# Substitutions in a minibinder for a Caldisphaera UPF0033 protein

The target is a UPF0033 domain-containing protein from Caldisphaera.

Target sequence: MKKIDLTNLDCPEPMVLAYRELSKLDQGEEVEIIMDNEDCAYSSYNLIKNSGVALVTIVNETNKLYKLHVIKLRDLRNSMFAL

Starting binder: MTAREREARFFERFARSLIRFLRRFLRRVRRNPTERSLQIAREFAQIIQAYLRYLGGIFGGEAEREFQDVLNE

Modelled complex:
Amino acid sequence: MKKIDLTNLDCPEPMVLAYRELSKLDQGEEVEIIMDNEDCAYSSYNLIKNSGVALVTIVNETNKLYKLHVIKLRDLRNSMFAL
Amino acid sequence: MTAREREARFFERFARSLIRFLRRFLRRVRRNPTERSLQIAREFAQIIQAYLRYLGGIFGGEAEREFQDVLNE
């Protein structure tokens, strides 16, 4: 499982990079994304969740560390979002 | 207010929060533009546009107008 460290970046860059990485995933692939900004982490979670291209969960491990676990979906479930 | 209307309000609120992020980020980029920050701004705007196009099929509205105002800044 790939781990992507997006800490120490100013929002909204982590959101954009996470979305870019998601577009590179093959169906069924999993990644763990780490962010250290609450607004950016939850906005990324909602963006991915609403896109319909992946399953996503978010966990706050500390006051500043957020882990998003993303599983890319098969093409049978399409989003209107262009990736 | 129906469940559909409540859902649309929540999604519009999220779209507006994204637009506020873009506005703040664009202000920072204008103060210190770099090739990287300009590319991030373009990609972020494209993501917001895609999200608004999805929502526009439900209600259309204030979020789209606000997004266009930010782009014209």

All structures and binding effects described here are computed predictions, not laboratory measurements.

## Around target Asn50

The first variant changes binder phenylalanine 14 to tyrosine and tyrosine 51 to phenylalanine. Phe14 rests against target Ser43, Asn46 and Leu47, and Tyr51 against target Asn50 and Phe81. The modelled interface is plausibly less stable, so the starting binder remains the reference, the best design so far. The variant cannot be placed reliably on the target, leaving the effect of adding one hydroxyl and removing another unexplained.

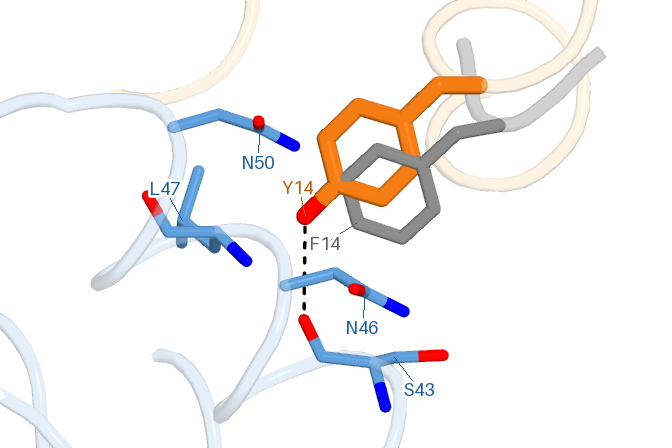
Binder phenylalanine 14 (gray) to tyrosine (orange), with target Ser43, Asn46, Leu47 and Asn50 (blue). Here and below, any dashes link polar atoms that lie close in one sampled model; the text counts only contacts that most of the models share.

Next, binder phenylalanine 11 goes to leucine and leucine 55 to histidine. Phe11 touches target Asn50, while Leu55 has no consistent partner. The pair is predicted to bind much better and is carried forward. Leu11 still meets Asn50, and His55 both lies against that residue and hydrogen-bonds to its backbone. Binder Tyr54 also gains contact with target Asn78 and Ser79, bonding to the Asn78 backbone. These polar anchors may explain the gain, though neither substitution is tested alone.

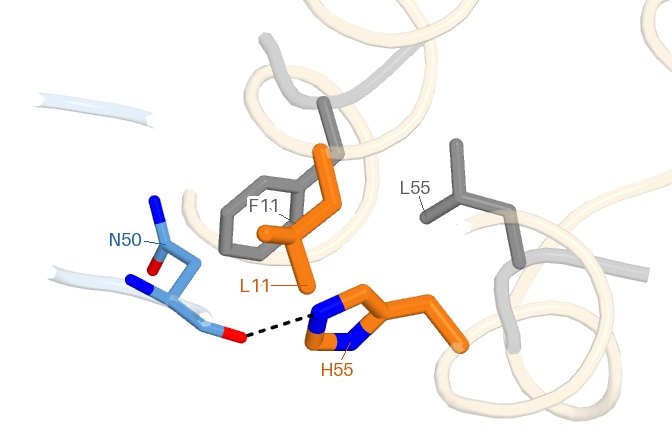
Binder phenylalanine 11 to leucine and leucine 55 to histidine, with target Asn50.

## The target stretch from Cys11 to Arg20

Binder glutamate 43 changes to aspartate and isoleucine 47 to leucine. Glu43 touches target Val16 and forms a salt bridge with Arg20; Ile47 sits against target Val16, Tyr19 and Leu47. Computationally, this variant binds far less favorably than the reference. Asp43 keeps both partners, but the new leucine misses Val16, and binder Tyr54 loses target Asn78. Moving the side-chain branch may spoil the fit, although the shorter acid could also contribute.

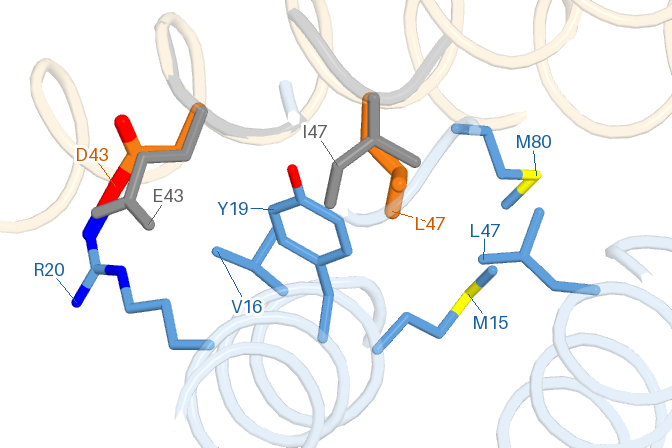
Binder isoleucine 47 to leucine and glutamate 43 to aspartate, with target Val16, Tyr19, Arg20 and Leu47.

Binder phenylalanine 21, which touches target Cys11, changes to methionine. The predicted complex appears more stable, and this variant becomes the reference. Met21 reaches target Pro12 and Met15 as well as Cys11. A flexible, unbranched chain probably follows this nonpolar surface more closely than a rigid ring can.

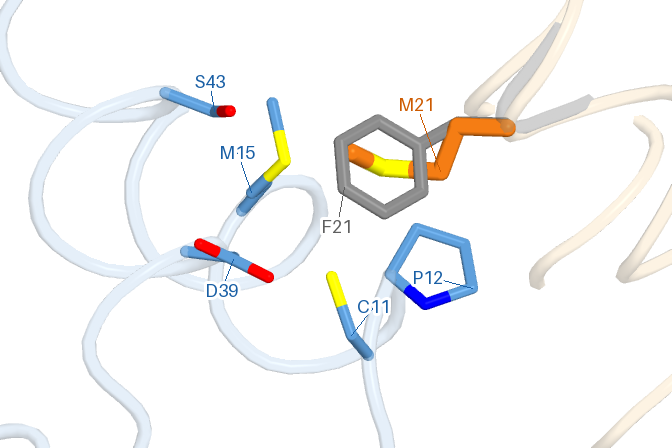
Binder phenylalanine 21 to methionine, with target Cys11, Pro12 and Met15.

## Target Leu47 and the neighboring surfaces

This variant takes binder leucine 18 to glutamine and tyrosine 54 to arginine. Leu18 only grazes target Met15 and Leu47. Tyr54 lies against target Ser51, Asn78, Ser79 and Met80, with a hydrogen bond to the Asn78 backbone. The modelled interface is plausibly as stable as before, and the reference stays. Gln18 hydrogen-bonds to target Ser43, while Arg54 bonds to the backbone of target Asn50 and Ser51 but approaches the similarly charged Arg77. Gains and losses may cancel.

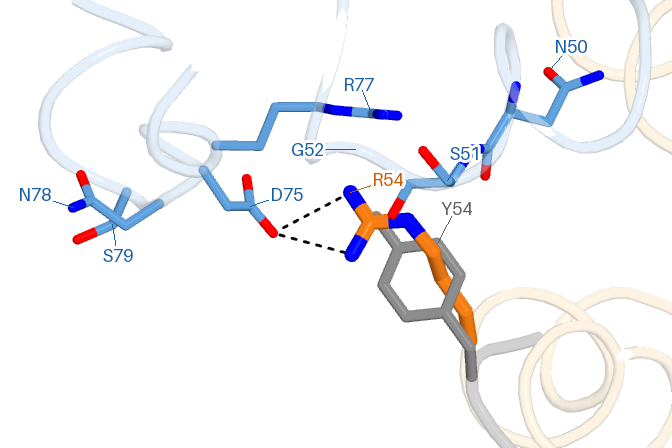
Binder tyrosine 54 to arginine, with target Asn50, Ser51, Arg77, Asn78 and Ser79.

Binder leucine 11 changes to tyrosine and isoleucine 47 to phenylalanine. Leu11 contacts target Asn50, and Ile47 contacts target Val16, Tyr19 and Leu47. Together they make predicted binding much worse. Tyr11 retains Asn50, but Phe47 loses target Leu47, and binder His55 loses its hold on Asn50. The larger rings may push neighboring contacts out of place.

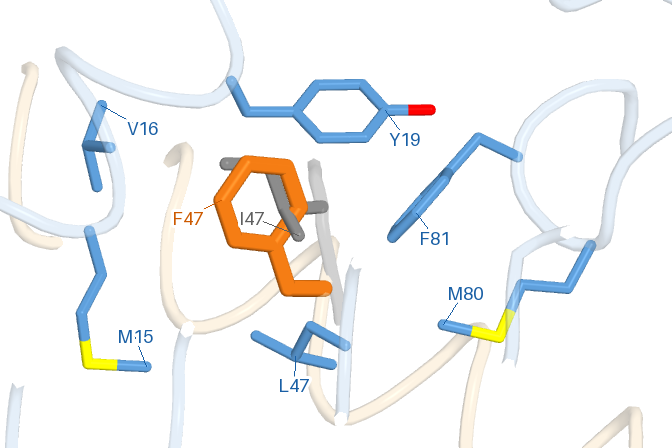
Binder isoleucine 47 to phenylalanine, with target Val16, Tyr19 and Leu47.

Binder leucine 18 to glutamine now comes alone, replacing the light contact with target Met15 and Leu47. Computationally, it binds far less favorably than the reference. Gln18 again bonds to target Ser43, and binder Met21 loses target Cys11. The hydrogen bond probably fails to repay the cost of removing an amide from water. By inference, Arg54 offsets this penalty in the earlier pair.

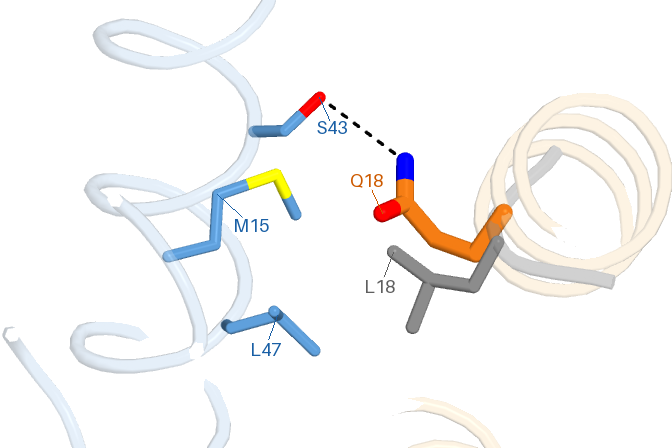
Binder leucine 18 to glutamine, with target Met15, Ser43 and Leu47.

Binder phenylalanine 14, lying across target Ser43, Asn46 and Leu47, changes to asparagine. The predicted complex appears much less stable than the reference. Asn14 merely brushes target Asn46 and Asn50. A small polar group apparently cannot replace the broad nonpolar face that covers this part of the target helix.

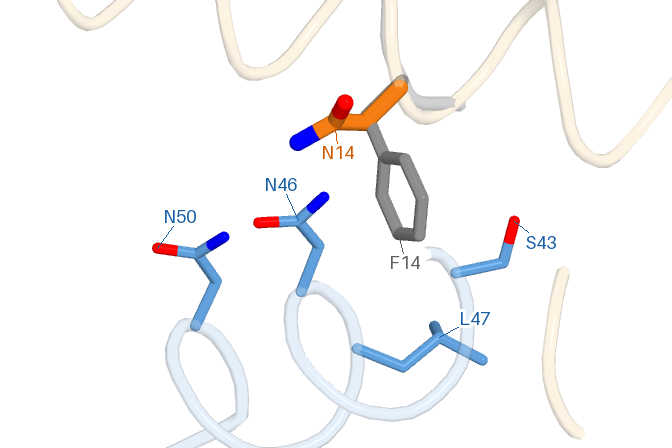
Binder phenylalanine 14 to asparagine, with target Ser43, Asn46, Leu47 and Asn50.

Binder phenylalanine 25 goes to arginine and isoleucine 47 to valine. Phe25 rests on target Pro12, while Ile47 spans target Val16, Tyr19 and Leu47. The modelled interface is plausibly less stable. Arg25 still touches Pro12, but Val47 misses Val16. Binder Met21 also loses Pro12, and binder Arg28 loses its hydrogen bond to the target Cys11 backbone. Thinner nonpolar packing at either site could be responsible.

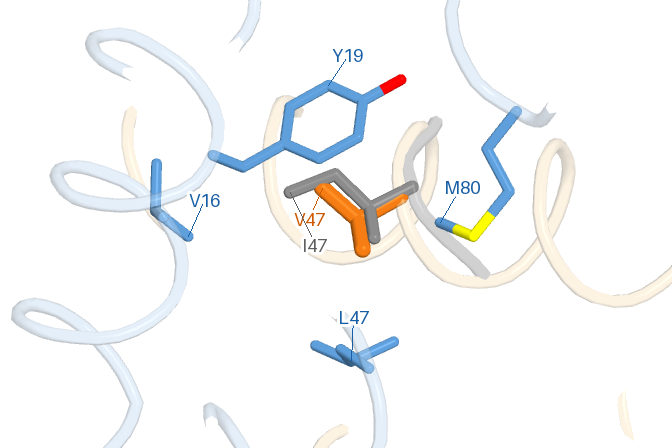
Binder isoleucine 47 to valine, with target Val16, Tyr19, Leu47 and Met80.

Binder tyrosine 51, which in the reference lies against target Met80, changes to alanine. This substitution makes predicted binding much worse. Ala51 scarcely reaches Met80, so removing the ring probably leaves a gap that a methyl group cannot fill.

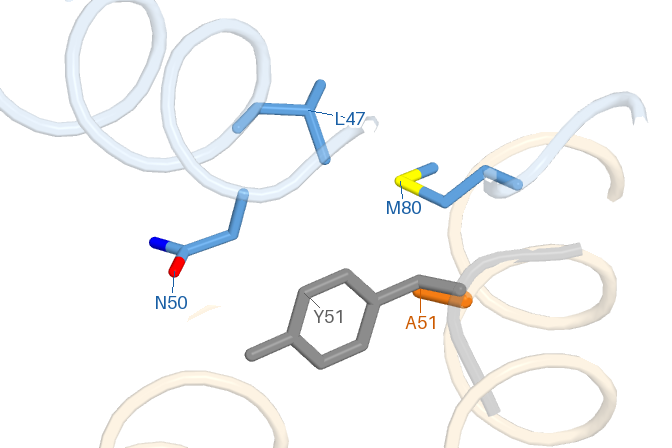
Binder tyrosine 51 to alanine, with target Leu47, Asn50 and Met80.

## Target Pro12, Val16 and Arg20

Binder isoleucine 40 changes to alanine and phenylalanine 44 to leucine. Ile40 touches target Glu13 and Val16; Phe44 touches target Pro12 and Val16. Computationally, the variant binds comparably to the reference, which is retained. Ala40 only skims Val16, Leu44 keeps Pro12, and binder Leu18 settles against target Met15. That repacking may make up for the smaller side chains.

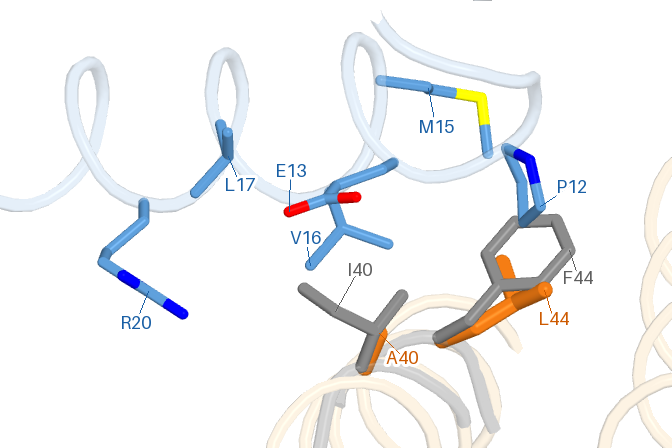
Binder phenylalanine 44 to leucine and isoleucine 40 to alanine, with target Pro12, Glu13, Met15 and Val16.

Three binder substitutions come together: phenylalanine 10 to glutamate, phenylalanine 25 to methionine and leucine 38 to glutamate. Phe10 contacts target Asn46, Phe25 contacts target Pro12, and Leu38 has no regular partner. The predicted complex appears more stable, and all three enter the reference. Met25 keeps Pro12, binder Met21 loses it, and neither glutamate engages the target consistently. The contacts do not explain the improvement.

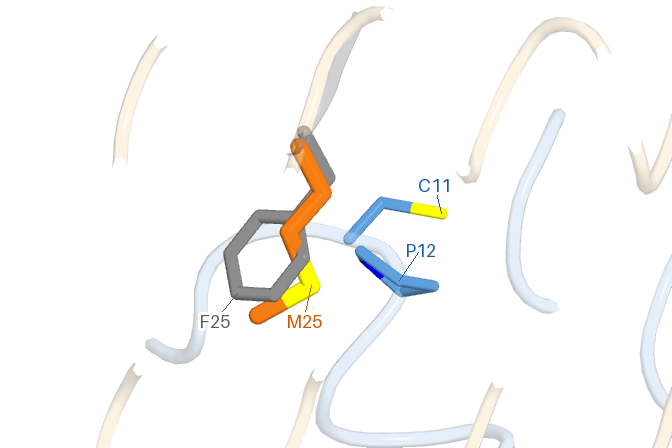
Binder phenylalanine 25 to methionine, with target Cys11 and Pro12.

Binder glutamate 43, which touches target Val16 and pairs with Arg20, changes to isoleucine. The modelled interface is plausibly less stable. Ile43 keeps Val16 but cannot form the salt bridge, and binder Tyr54 loses its bond to target Asn78. The negative charge seems to supply something that packing alone does not.

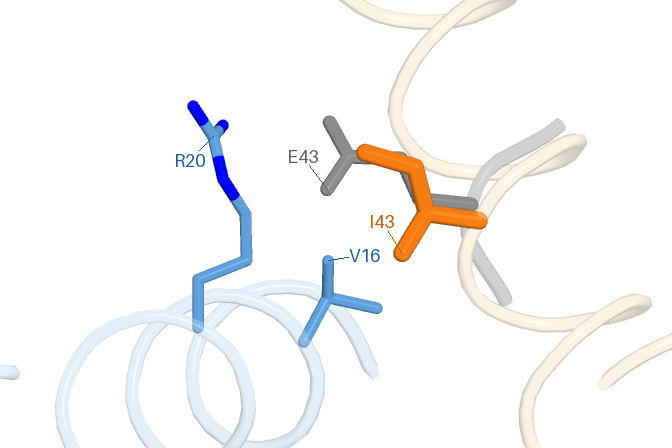
Binder glutamate 43 to isoleucine, with target Val16 and Arg20.

## Across the target helices and the loop at Asn78

Binder phenylalanine 14 goes to lysine and phenylalanine 44 to isoleucine. Phe14 covers target Ser43, Asn46 and Leu47, while Phe44 now covers target Pro12, Met15 and Val16. The variant is predicted to bind much worse. Ile44 keeps the same partners, but Lys14 retains only Asn46, and binder Leu11 and Tyr54 lose contacts. Position 14 is the likelier cause, given the result with asparagine there.

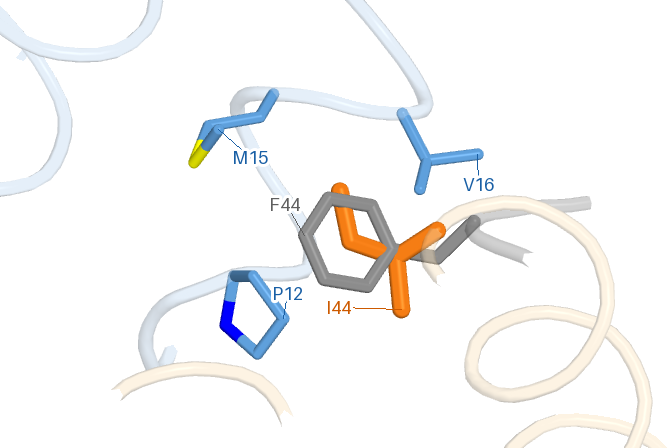
Binder phenylalanine 44 to isoleucine, with target Pro12, Met15 and Val16.

Starting from those same contacts, binder phenylalanine 14 changes to histidine and phenylalanine 44 to alanine. Computationally, this variant binds far less favorably than the reference. His14 holds only target Asn46, Ala44 hardly reaches target Pro12 and Val16, and binder Tyr54 loses target Ser51 and Asn78. A smaller, polar ring may be a poor substitute at 14, but the lost bulk at 44 could matter too.

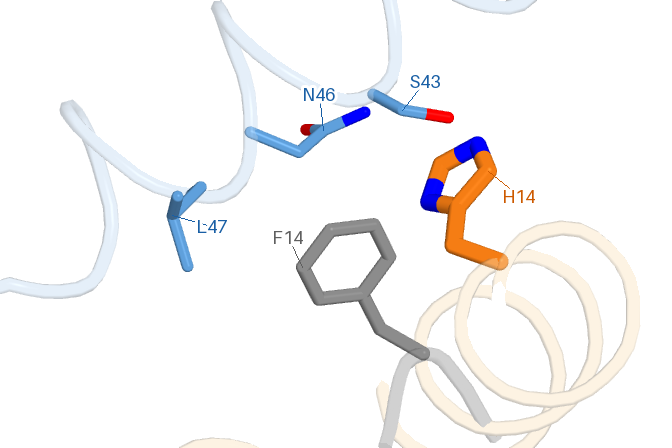
Binder phenylalanine 14 to histidine, with target Ser43, Asn46 and Leu47.

The next variant takes binder arginine 28 to glutamine, tyrosine 51 to isoleucine and tyrosine 54 to arginine. Arg28 bonds to the target Cys11 backbone, Tyr51 touches target Met80, and Tyr54 lies along target Ser51 and Asn78 through Met80. The predicted complex appears much less stable than the reference. Gln28 disengages, Ile51 shifts to target Leu47, and Arg54 bonds to the backbone of target Phe81 and Ala82. Binder His55 also loses its bond to target Asn50. The cost may be spread over several disrupted anchors.

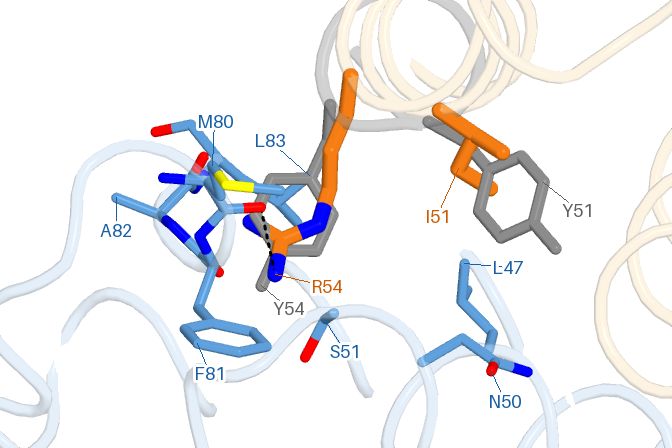
Binder tyrosine 54 to arginine and tyrosine 51 to isoleucine, with target Leu47, Met80, Phe81, Ala82 and Leu83.

Binder leucine 11 changes to glutamate, arginine 36 to lysine and isoleucine 40 to tyrosine. Leu11 meets target Asn50, Arg36 forms a salt bridge with target Glu13, and Ile40 touches target Glu13 and Val16. The modelled interface is plausibly far less stable. Tyr40 adds target Leu17 and Arg20 to its contacts, but neither Glu11 nor Lys36 keeps a partner. Lysine preserves the charge, yet may lack the reach and hydrogen-bond geometry of arginine.

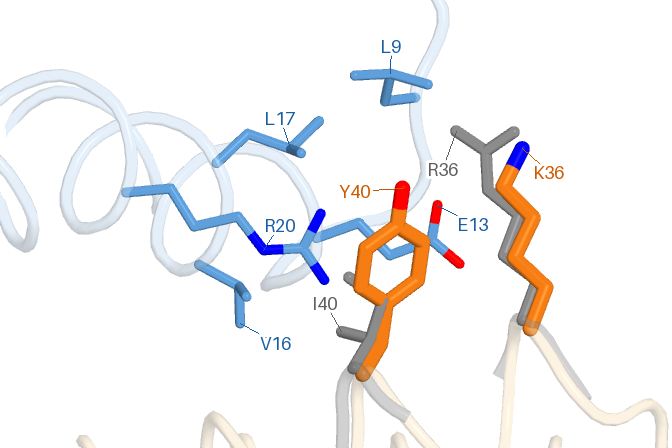
Binder isoleucine 40 to tyrosine and arginine 36 to lysine, with target Glu13, Val16, Leu17 and Arg20.

Binder phenylalanine 14 goes to leucine and glutamate 43 to lysine. Phe14 contacts target Ser43, Asn46 and Leu47, and Glu43 contacts target Val16 and Arg20. The pair makes predicted binding worse. Leu14 keeps Ser43 and Asn46 but misses Leu47, while Lys43 lies against target Val16 and Tyr19 without a salt bridge. The penalty is milder than in variants with asparagine, lysine or histidine at 14, suggesting that nonpolar leucine partly replaces the ring.

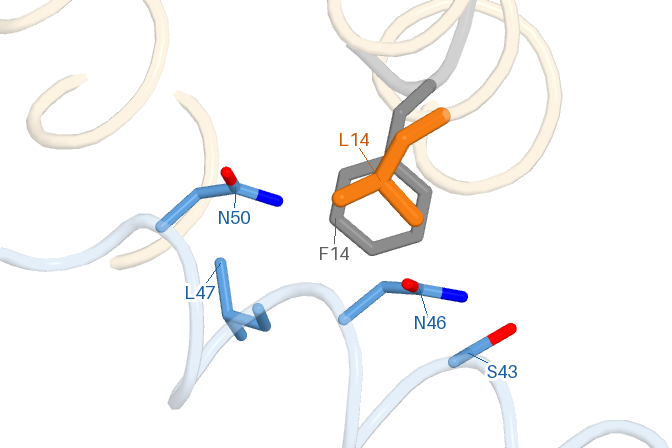
Binder phenylalanine 14 to leucine, with target Ser43, Asn46, Leu47 and Asn50.

Binder arginine 36 changes to phenylalanine and glutamate 43 to tyrosine. The original residues pair with target Glu13 and Arg20, respectively. Computationally, the variant binds far less favorably than the reference. Phe36 only grazes Glu13, and Tyr43 rests against target Val16 and Arg20. Aromatic packing apparently cannot compensate for losing both salt bridges.

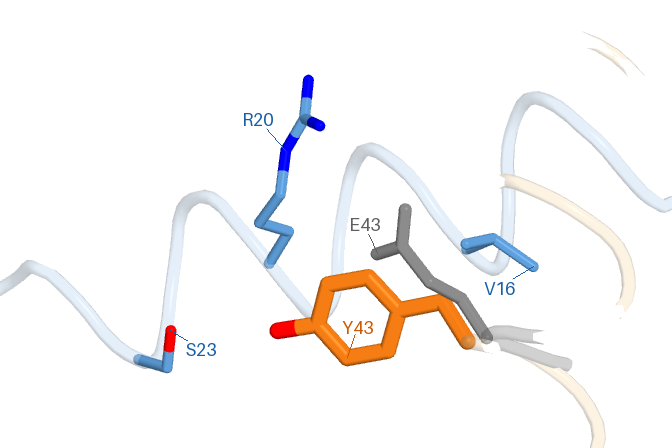
Binder glutamate 43 to tyrosine, with target Val16, Arg20 and Ser23.

## The whole interface

The best design overall carries Glu10, Leu11, Met21, Met25, Glu38 and His55 in place of the starting residues. It is predicted to bind far better than the starting binder, and its interface is modelled with confidence.

Final binder: MTAREREARELERFARSLIRMLRRMLRRVRRNPTERSEQIAREFAQIIQAYLRYHGGIFGGEAEREFQDVLNE

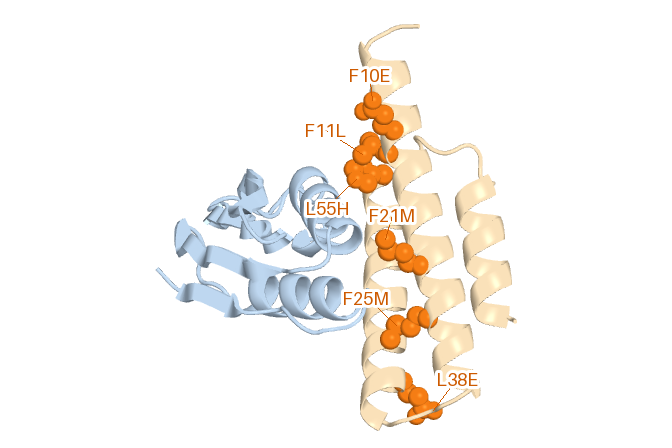
The final complex, with the target in pale blue, the binder in pale orange and side chains that differ from the start as orange spheres.

The predictions favor a binder with a closely fitted nonpolar center. The clearest evidence, from single substitutions, supports Phe14 across target Ser43, Asn46 and Leu47, nonpolar Leu18 near target Met15, flexible Met21 against target Cys11 and Met15, and bulky Tyr51 on target Met80. Binder Ile47 appears well shaped for target Val16, Tyr19 and Leu47, although its replacements all come with other changes. Binder positions 40 and 44 tolerate alanine and leucine together.

Around that center, the favored binder pairs Glu43 with target Arg20 and Arg36 with target Glu13. Its Arg28, Tyr54 and His55 hydrogen-bond to the target backbone at Cys11, Asn78 and Asn50, respectively, while its Leu11 and Met25 cover target Asn50 and Pro12. Of these, only Glu43 is tested in isolation.

The predictions argue against polar side chains at binder positions 14 and 18, trimming 51 to alanine, reshaping 47 and giving up the salt bridges. An added hydrogen bond or a larger ring is not expected to help when it costs an existing close fit.